A binder for this site on the Hpt domain-containing protein of Treponema lecithinolyticum faces a mixed chemical problem. The target's helices present leucines, a tryptophan, glycines and alanines alongside acidic and basic side chains, so a partner has to cover nonpolar surface while compensating any polar group it takes out of water.

The target sequence, possibly one domain of the protein: MEENISIEFSQALAGLDGDKDLYKTLLDCWFEEKQFDKTVLEKLIAKDGKISAASYVHRMKGAAGALGAQALFKAAQELENILKEKTQGDIAKACEQMDMLYRKTNAALNAIRTNL

The starting design, a helical minibinder of 94 residues: MSIEEEVKEFLDKNLDSDPETFQKNLEKFVKERSPEELRSYFKEMIKILKGVDKKNLKRILFLVISAAVNTDNDEIDEVFSEFKKDLSEAIKKK

Structure prediction before any mutation:
Amino acid sequence: MEENISIEFSQALAGLDGDKDLYKTLLDCWFEEKQFDKTVLEKLIAKDGKISAASYVHRMKGAAGALGAQALFKAAQELENILKEKTQGDIAKACEQMDMLYRKTNAALNAIRTNL
Amino acid sequence: MSIEEEVKEFLDKNLDSDPETFQKNLEKFVKERSPEELRSYFKEMIKILKGVDKKNLKRILFLVISAAVNTDNDEIDEVFSEFKKDLSEAIKKK
Repeated sequence: MEENISIEFSQALAGLDGDKDLYKTLLDCWFEEKQFDKTVLEKLIAKDGKISAASYVHRMKGAAGALGAQALFKAAQELENILKEKTQGDIAKACEQMDMLYRKTNAALNAIRTNL
Repeated sequence: MSIEEEVKEFLDKNLDSDPETFQKNLEKFVKERSPEELRSYFKEMIKILKGVDKKNLKRILFLVISAAVNTDNDEIDEVFSEFKKDLSEAIKKK
């Protein structure tokens, strides 16, 4: 994907009642551990099944939304729906999309973090 | 069972669990209760959570905010907002 990832920072901040310190706290928590690892997801699918993999994706989806990472939020929601068999889709392609958006989102979030 | 006992049971089970388990159980807890019940439960949770160290309290706040987004329920938005505010204030006092 050639597009830069845009973070909906103003909307995310509004959802936190304008609390920049709280947003920074969420960013710090987000970066304390890897929120998505394609290899972990693939192992969950193979060993524990698609519902367990959906729970893994679900875990980070809400946090991405709260931070204003809408592209990642939407990709996580789509992958979760595919894994739950609520929509049809190519799991491998959705995982690659998720992995790529995760990396780009982290770059954008890190740029925001350094400027807070 | 009293509100205090239910809240203690929830927190005893979940405070030391992995983040995925905590978040899913919180989302289920929220889904099963009315807004007024949740307000009472969250106020009681704060009393216990004030005793948690700053680092873990920040992690709990992160999971609560994630759960609020995933729940996507306008009827409890204010209750979640109050809970997030109480947690944030508890963090700032440490």

All structures and binding effects here are computed, and none is measured. Each step makes replacements in the parent, meaning the best binder so far.

Step 1 is F62->I, in binder helix 4, where the phenylalanine lies against target L26, C29, W30 and A63. Basically, this pushes predicted binding sharply downward. The variant has no reliable pose, so we can only infer that a shorter, branched side chain cannot stand in for the ring.

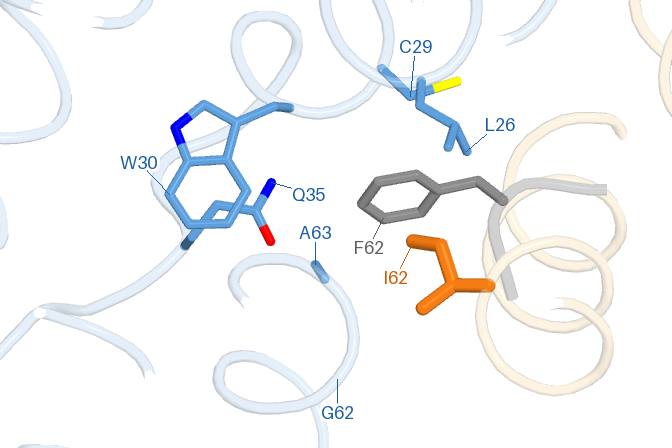
F62->I, with the old side chain gray, the new one orange, and target residues including L26, C29, W30 and A63 blue. These views use one predicted model apiece and draw its polar contacts as dashes; the text follows the consensus of the predictions, so the two can differ.

Step 2 is P19->R/S66->H. Binder P19 grazes target E33 and R59, while the serine sits against target G62 and A63, hydrogen-bonding to the latter's backbone. Per the model, binding moves far below the parent's. No dependable pose emerges. Histidine may be too large for so close an approach, though the arginine could share the blame.

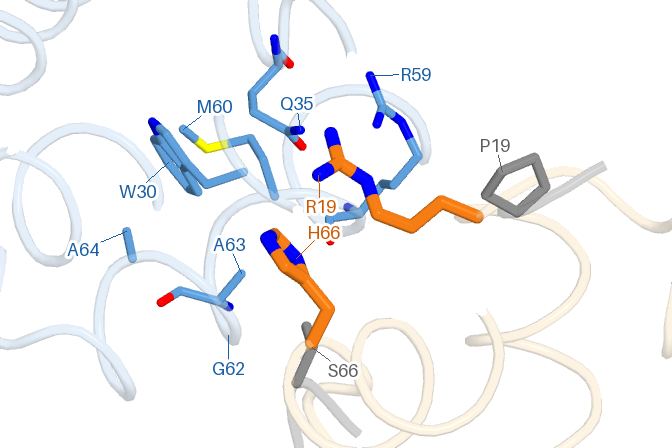
P19->R/S66->H laid onto the parent's pose, near target R59, G62 and A63.

Step 3, F62->M/S66->I, replaces both the ring beside target W30 and the serine beside target G62. The change seems to hurt predicted binding badly. Placement is again uncertain, plausibly because the ring and the hydroxyl are lost together.

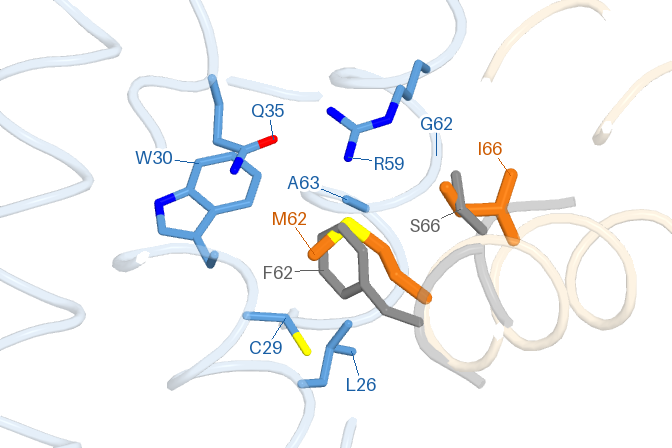
F62->M/S66->I with target C29, W30, G62 and A63.

Step 4 is E27->Y/N70->R. Both original residues hydrogen-bond to target H58, and the asparagine also bonds to the backbone of target H58 and G62. Basically, the pair drives computed binding steeply downward. There is no trustworthy pose, but two bulkier groups probably disrupt this polar network.

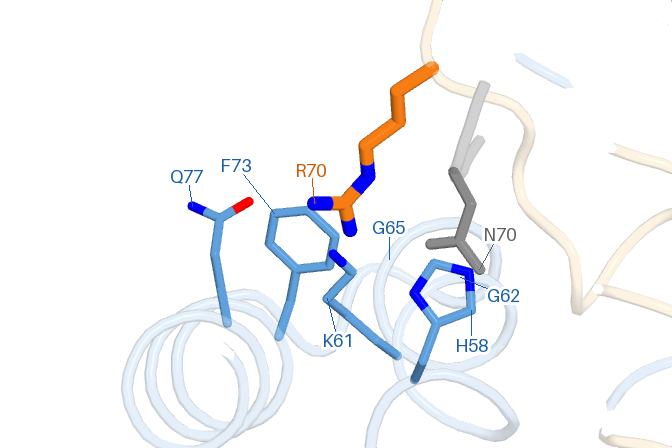
N70->R laid onto the parent's pose, near target H58, K61 and G62.

Step 5, I65->A, trims a helix 4 side chain that touches target L22 and L26. Per the model, binding moves upward, and this variant becomes the parent. Alanine retains the L26 contact, binder F62 reaches target Q35, and binder V69 reaches target G65 and F73, although a salt bridge to target E32 and a hydrogen bond to the target R59 backbone disappear. Less bulk may let the helix settle more comfortably.

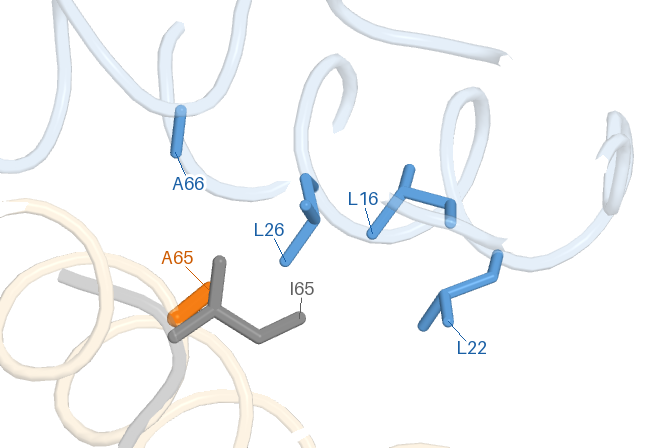
I65->A with target L16, L22, L26 and A66.

Step 6 is S81->R/K84->L, in helix 5. The serine hydrogen-bonds to target D17, and the lysine leans on target L16. The change seems to help predicted binding, and both replacements carry forward. Arginine meets target G15 and forms a salt bridge with D17, while leucine only brushes target L16 and L22. The charge pair is an appealing explanation, but neither replacement is tested alone.

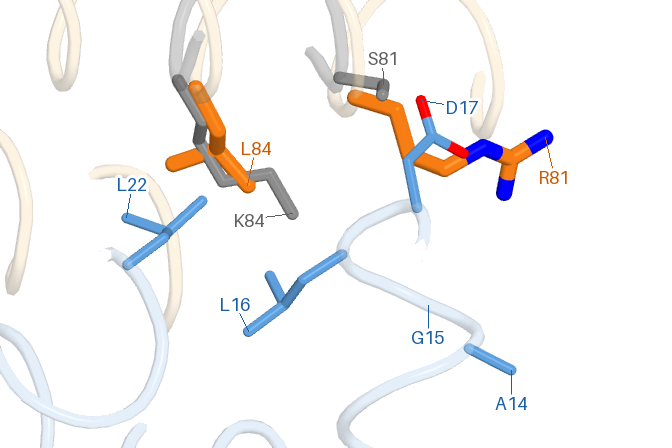
S81->R/K84->L with target G15, L16, D17 and L22.

Step 7, A65->E/R81->N, alters the alanine beside target L26 and the arginine paired with target D17. Basically, this sends predicted binding far downward. Glutamate lies against target L26 and A66, and asparagine hardly reaches target G15. Placing a charge on nonpolar surface and losing a salt bridge could both be costly.

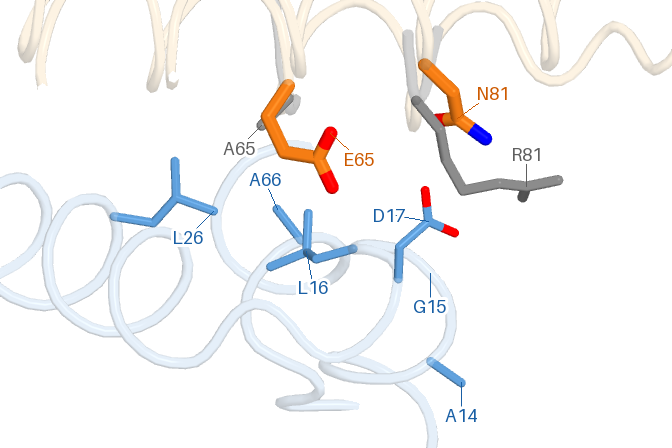
A65->E/R81->N with target G15, D17, L26 and A66.

Step 8 is R39->S/S88->N. Binder R39, in helix 3, has no lasting target contact, and binder S88, in helix 5, skims target D19 and L22. Per the model, binding rises, making this the new parent. Asparagine hydrogen-bonds to target D21 and T25 and rests against L22. Since binder S39 also lacks steady contact, the asparagine is the likelier contributor, though this is not isolated.

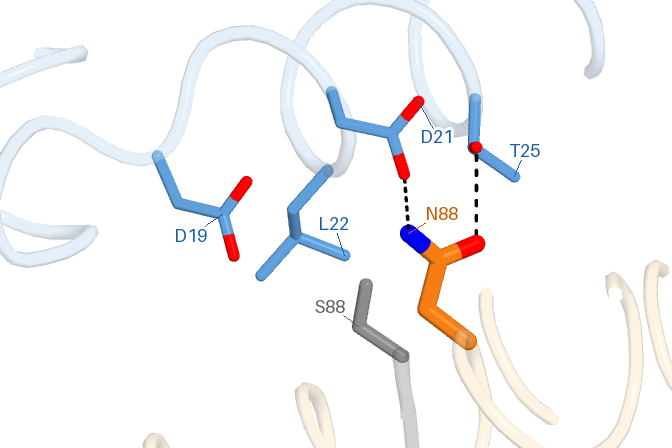
S88->N with target D19, D21, L22 and T25.

Step 9, P19->D, replaces a helix 2 proline that now rests on target R59. The change seems to do essentially nothing to predicted binding, so the parent stays. Aspartate keeps that contact but approaches target E33, where repulsion may offset any attraction to the arginine.

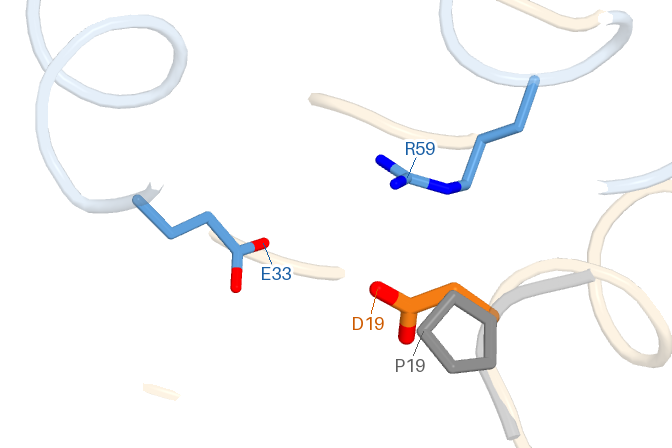
P19->D with target E33 and R59.

Step 10 is S66->W/V69->L. The serine bonds to the backbone of target R59 and A63, and the valine covers target G62, G65 and A66. Basically, the pair pushes modelled binding downward. The binder shifts, putting tryptophan against target G65, A66 and F73 and leucine against target A12 and G15. Glycines leave the target's backbone exposed, and the original close fit probably cannot accommodate this much bulk.

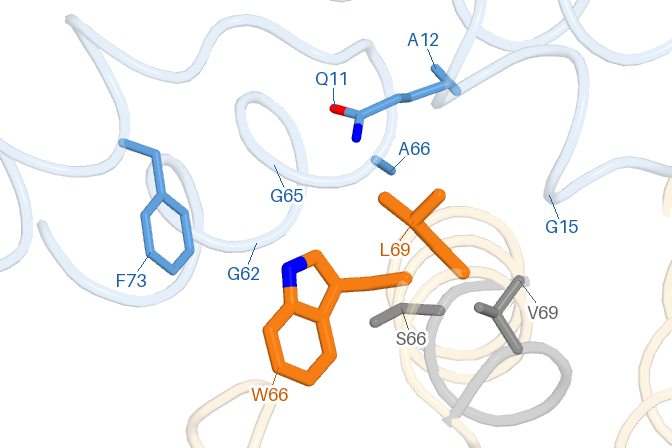
S66->W/V69->L with the parent laid onto the new pose, near target A12, G15, G65, A66 and F73.

Step 11, A65->Y/N70->S, changes the residues touching target L26 and hydrogen-bonding to target H58, respectively. Per the model, binding falls a long way. Tyrosine contacts target L16, L26 and A66 and bonds to the A66 backbone, but serine finds no steady partner. Crowding by the ring, loss of the H58 bonds, or both may outweigh the added contacts.

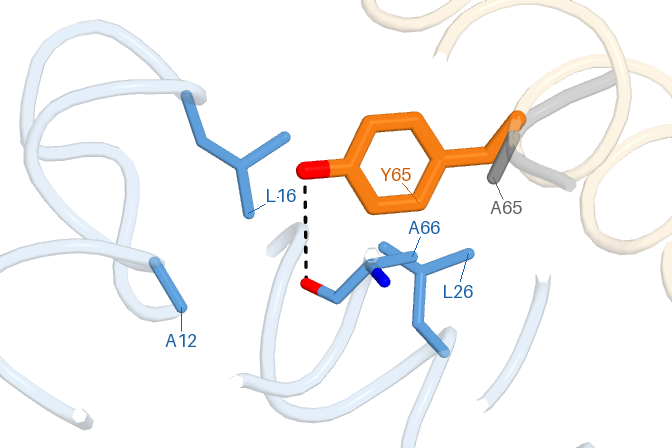
A65->Y with target A12, L16, L26 and A66.

Step 12 is A65->G/V69->D, involving the alanine at target L26 and the valine over target G62, G65 and A66. The change seems to leave predicted binding about level and is not kept. Glycine makes only faint contact, while aspartate covers the same residues as valine. The contacts do not explain why a charge is tolerated here.

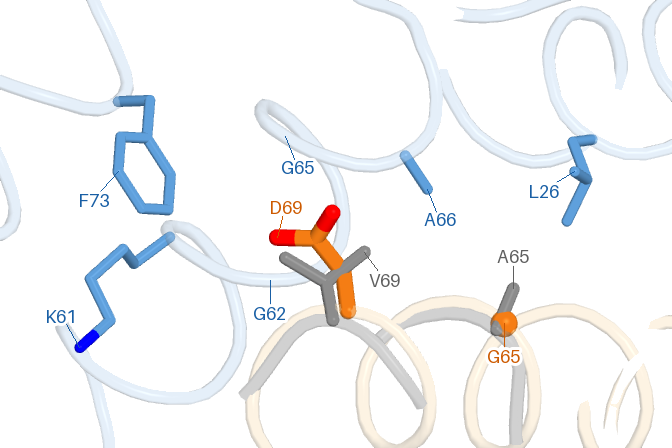
A65->G/V69->D with target L26, G62, G65 and A66.

Step 13, F62->Q, replaces the ring now nestled among target C29, W30, Q35 and A63. Basically, this pushes expected binding strongly downward. Glutamine retains only C29, and the binder's E20 salt bridge and E27 hydrogen bond are lost. A flexible amide apparently cannot supply the broad nonpolar face this patch favors.

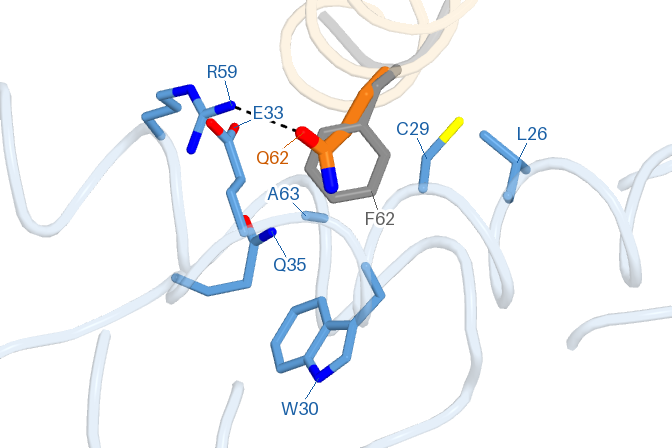
F62->Q with target C29, W30, Q35 and A63.

Step 14 is N70->A/R81->K. The asparagine bonds to target H58, and the arginine engages target D17 and the G15 backbone. Per the model, binding moves downward from the parent's. Lysine preserves the salt bridge but not the backbone bond, and alanine scarcely meets H58. Lost hydrogen bonds at either position could account for the decline.

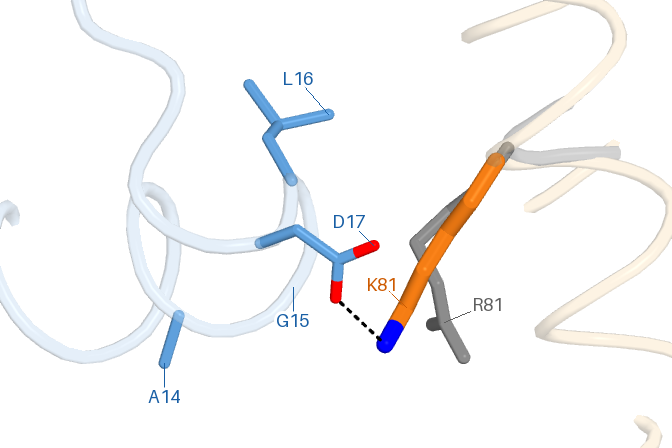
R81->K with target G15, L16 and D17.

Step 15, E20->D, shortens a helix 2 residue that touches target S55 and Y56 and pairs with target R59. The change seems to make little difference to computed binding, and the parent stands. Aspartate gives up Y56 but keeps S55 and the salt bridge, suggesting that the extra reach is dispensable.

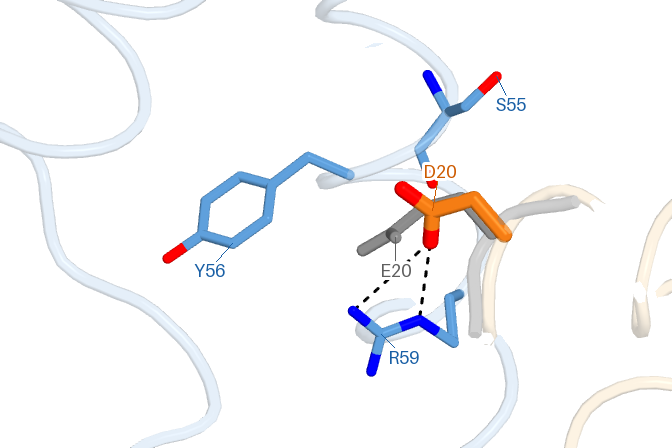
E20->D with target S55, Y56 and R59.

Step 16 is V69->Q/L84->Y. The valine lies over target G62, G65 and A66, and the leucine touches target L22. Basically, predicted binding drops steeply. Glutamine keeps the valine's partners and tyrosine adds target L16, but binder E20 leaves target S55 and Y56, and binder K58 leaves target C29. The larger side chains may unsettle distant parts of the interface.

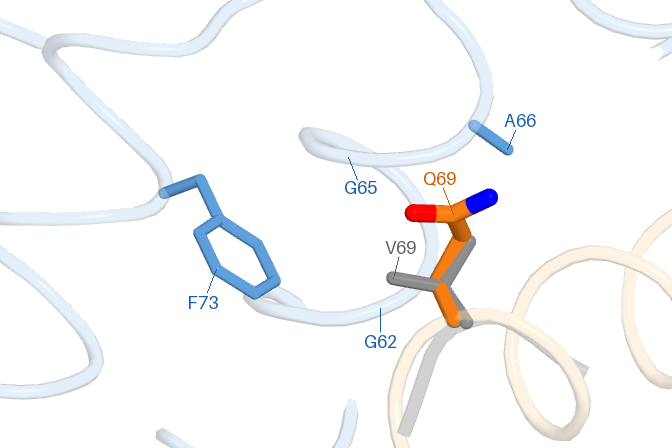
V69->Q with target G62, G65, A66 and F73.

Step 17, E20->Q/F62->E, replaces the acid paired with target R59 and the ring against target W30. Per the model, binding moves far downward. Glutamine touches only target S55, while the new glutamate pairs with target R59 and keeps only C29 of the ring's partners. A relocated salt bridge apparently cannot repay the lost aromatic packing.

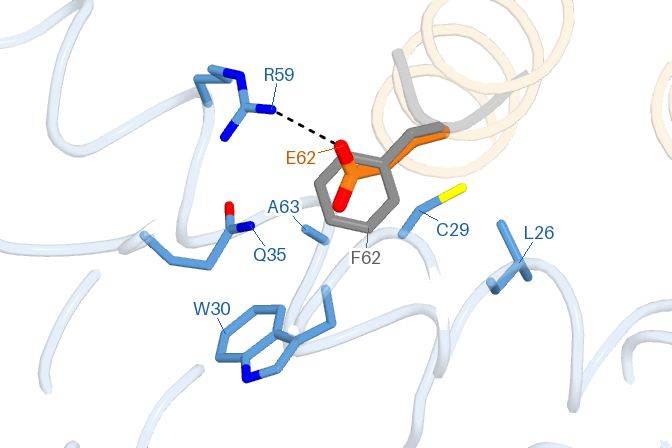
F62->E with target C29, W30, R59 and A63.

Step 18 is K58->N/L61->P, in helix 4. The lysine touches target C29 and pairs with target E32, while the leucine meets target L22, T25 and L26. The change seems to hurt predicted binding. Both new residues make only glancing contact, and the salt bridge is gone. Proline, lacking a backbone NH, may also disturb the helix.

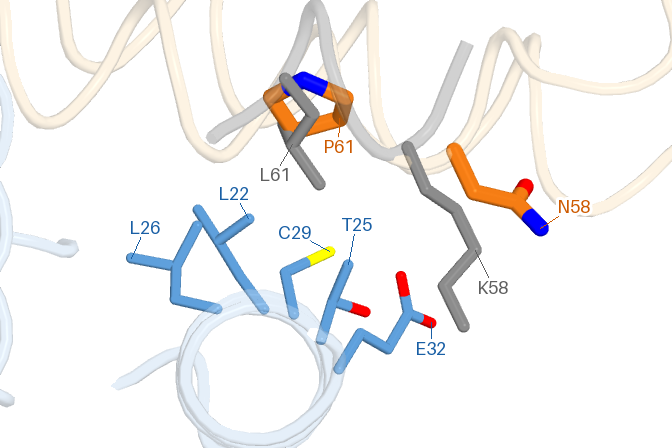
K58->N/L61->P with target L22, T25, L26, C29 and E32.

The best design is the parent from step 8, carrying R39->S/I65->A/S81->R/K84->L/S88->N. It is predicted to bind far better than the start, with a confidently modelled interface.

Its sequence: MSIEEEVKEFLDKNLDSDPETFQKNLEKFVKERSPEELSSYFKEMIKILKGVDKKNLKRILFLVASAAVNTDNDEIDEVFREFLKDLNEAIKKK

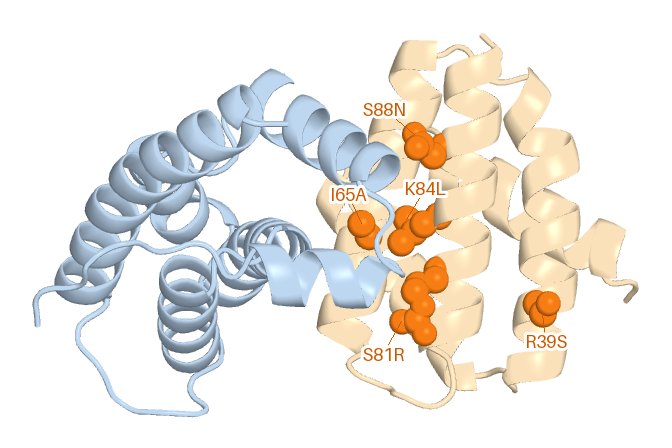
The final complex, with the target pale blue, the binder pale orange, and side chains that differ from the start as orange spheres.

The predictions favor a binder whose helix 4 fits closely, with phenylalanine at 62 against target C29 and W30 and a small residue at 65 beside target L26. Single replacements support both choices. Paired replacements suggest, less firmly, keeping binder S66 for backbone hydrogen bonds, N70 for target H58, and K58 and L61 for target E32 and the nearby leucines, with a compact side chain at 69.

Around this core, the predictions favor complementary polar groups on the binder: arginine at 81 for target D17, accompanied by leucine at 84, asparagine at 88 for target D21 and T25, and either acid at 20 for target R59. They argue against removing the ring at 62, adding bulk at 65, 66 or 69, and putting proline at 61.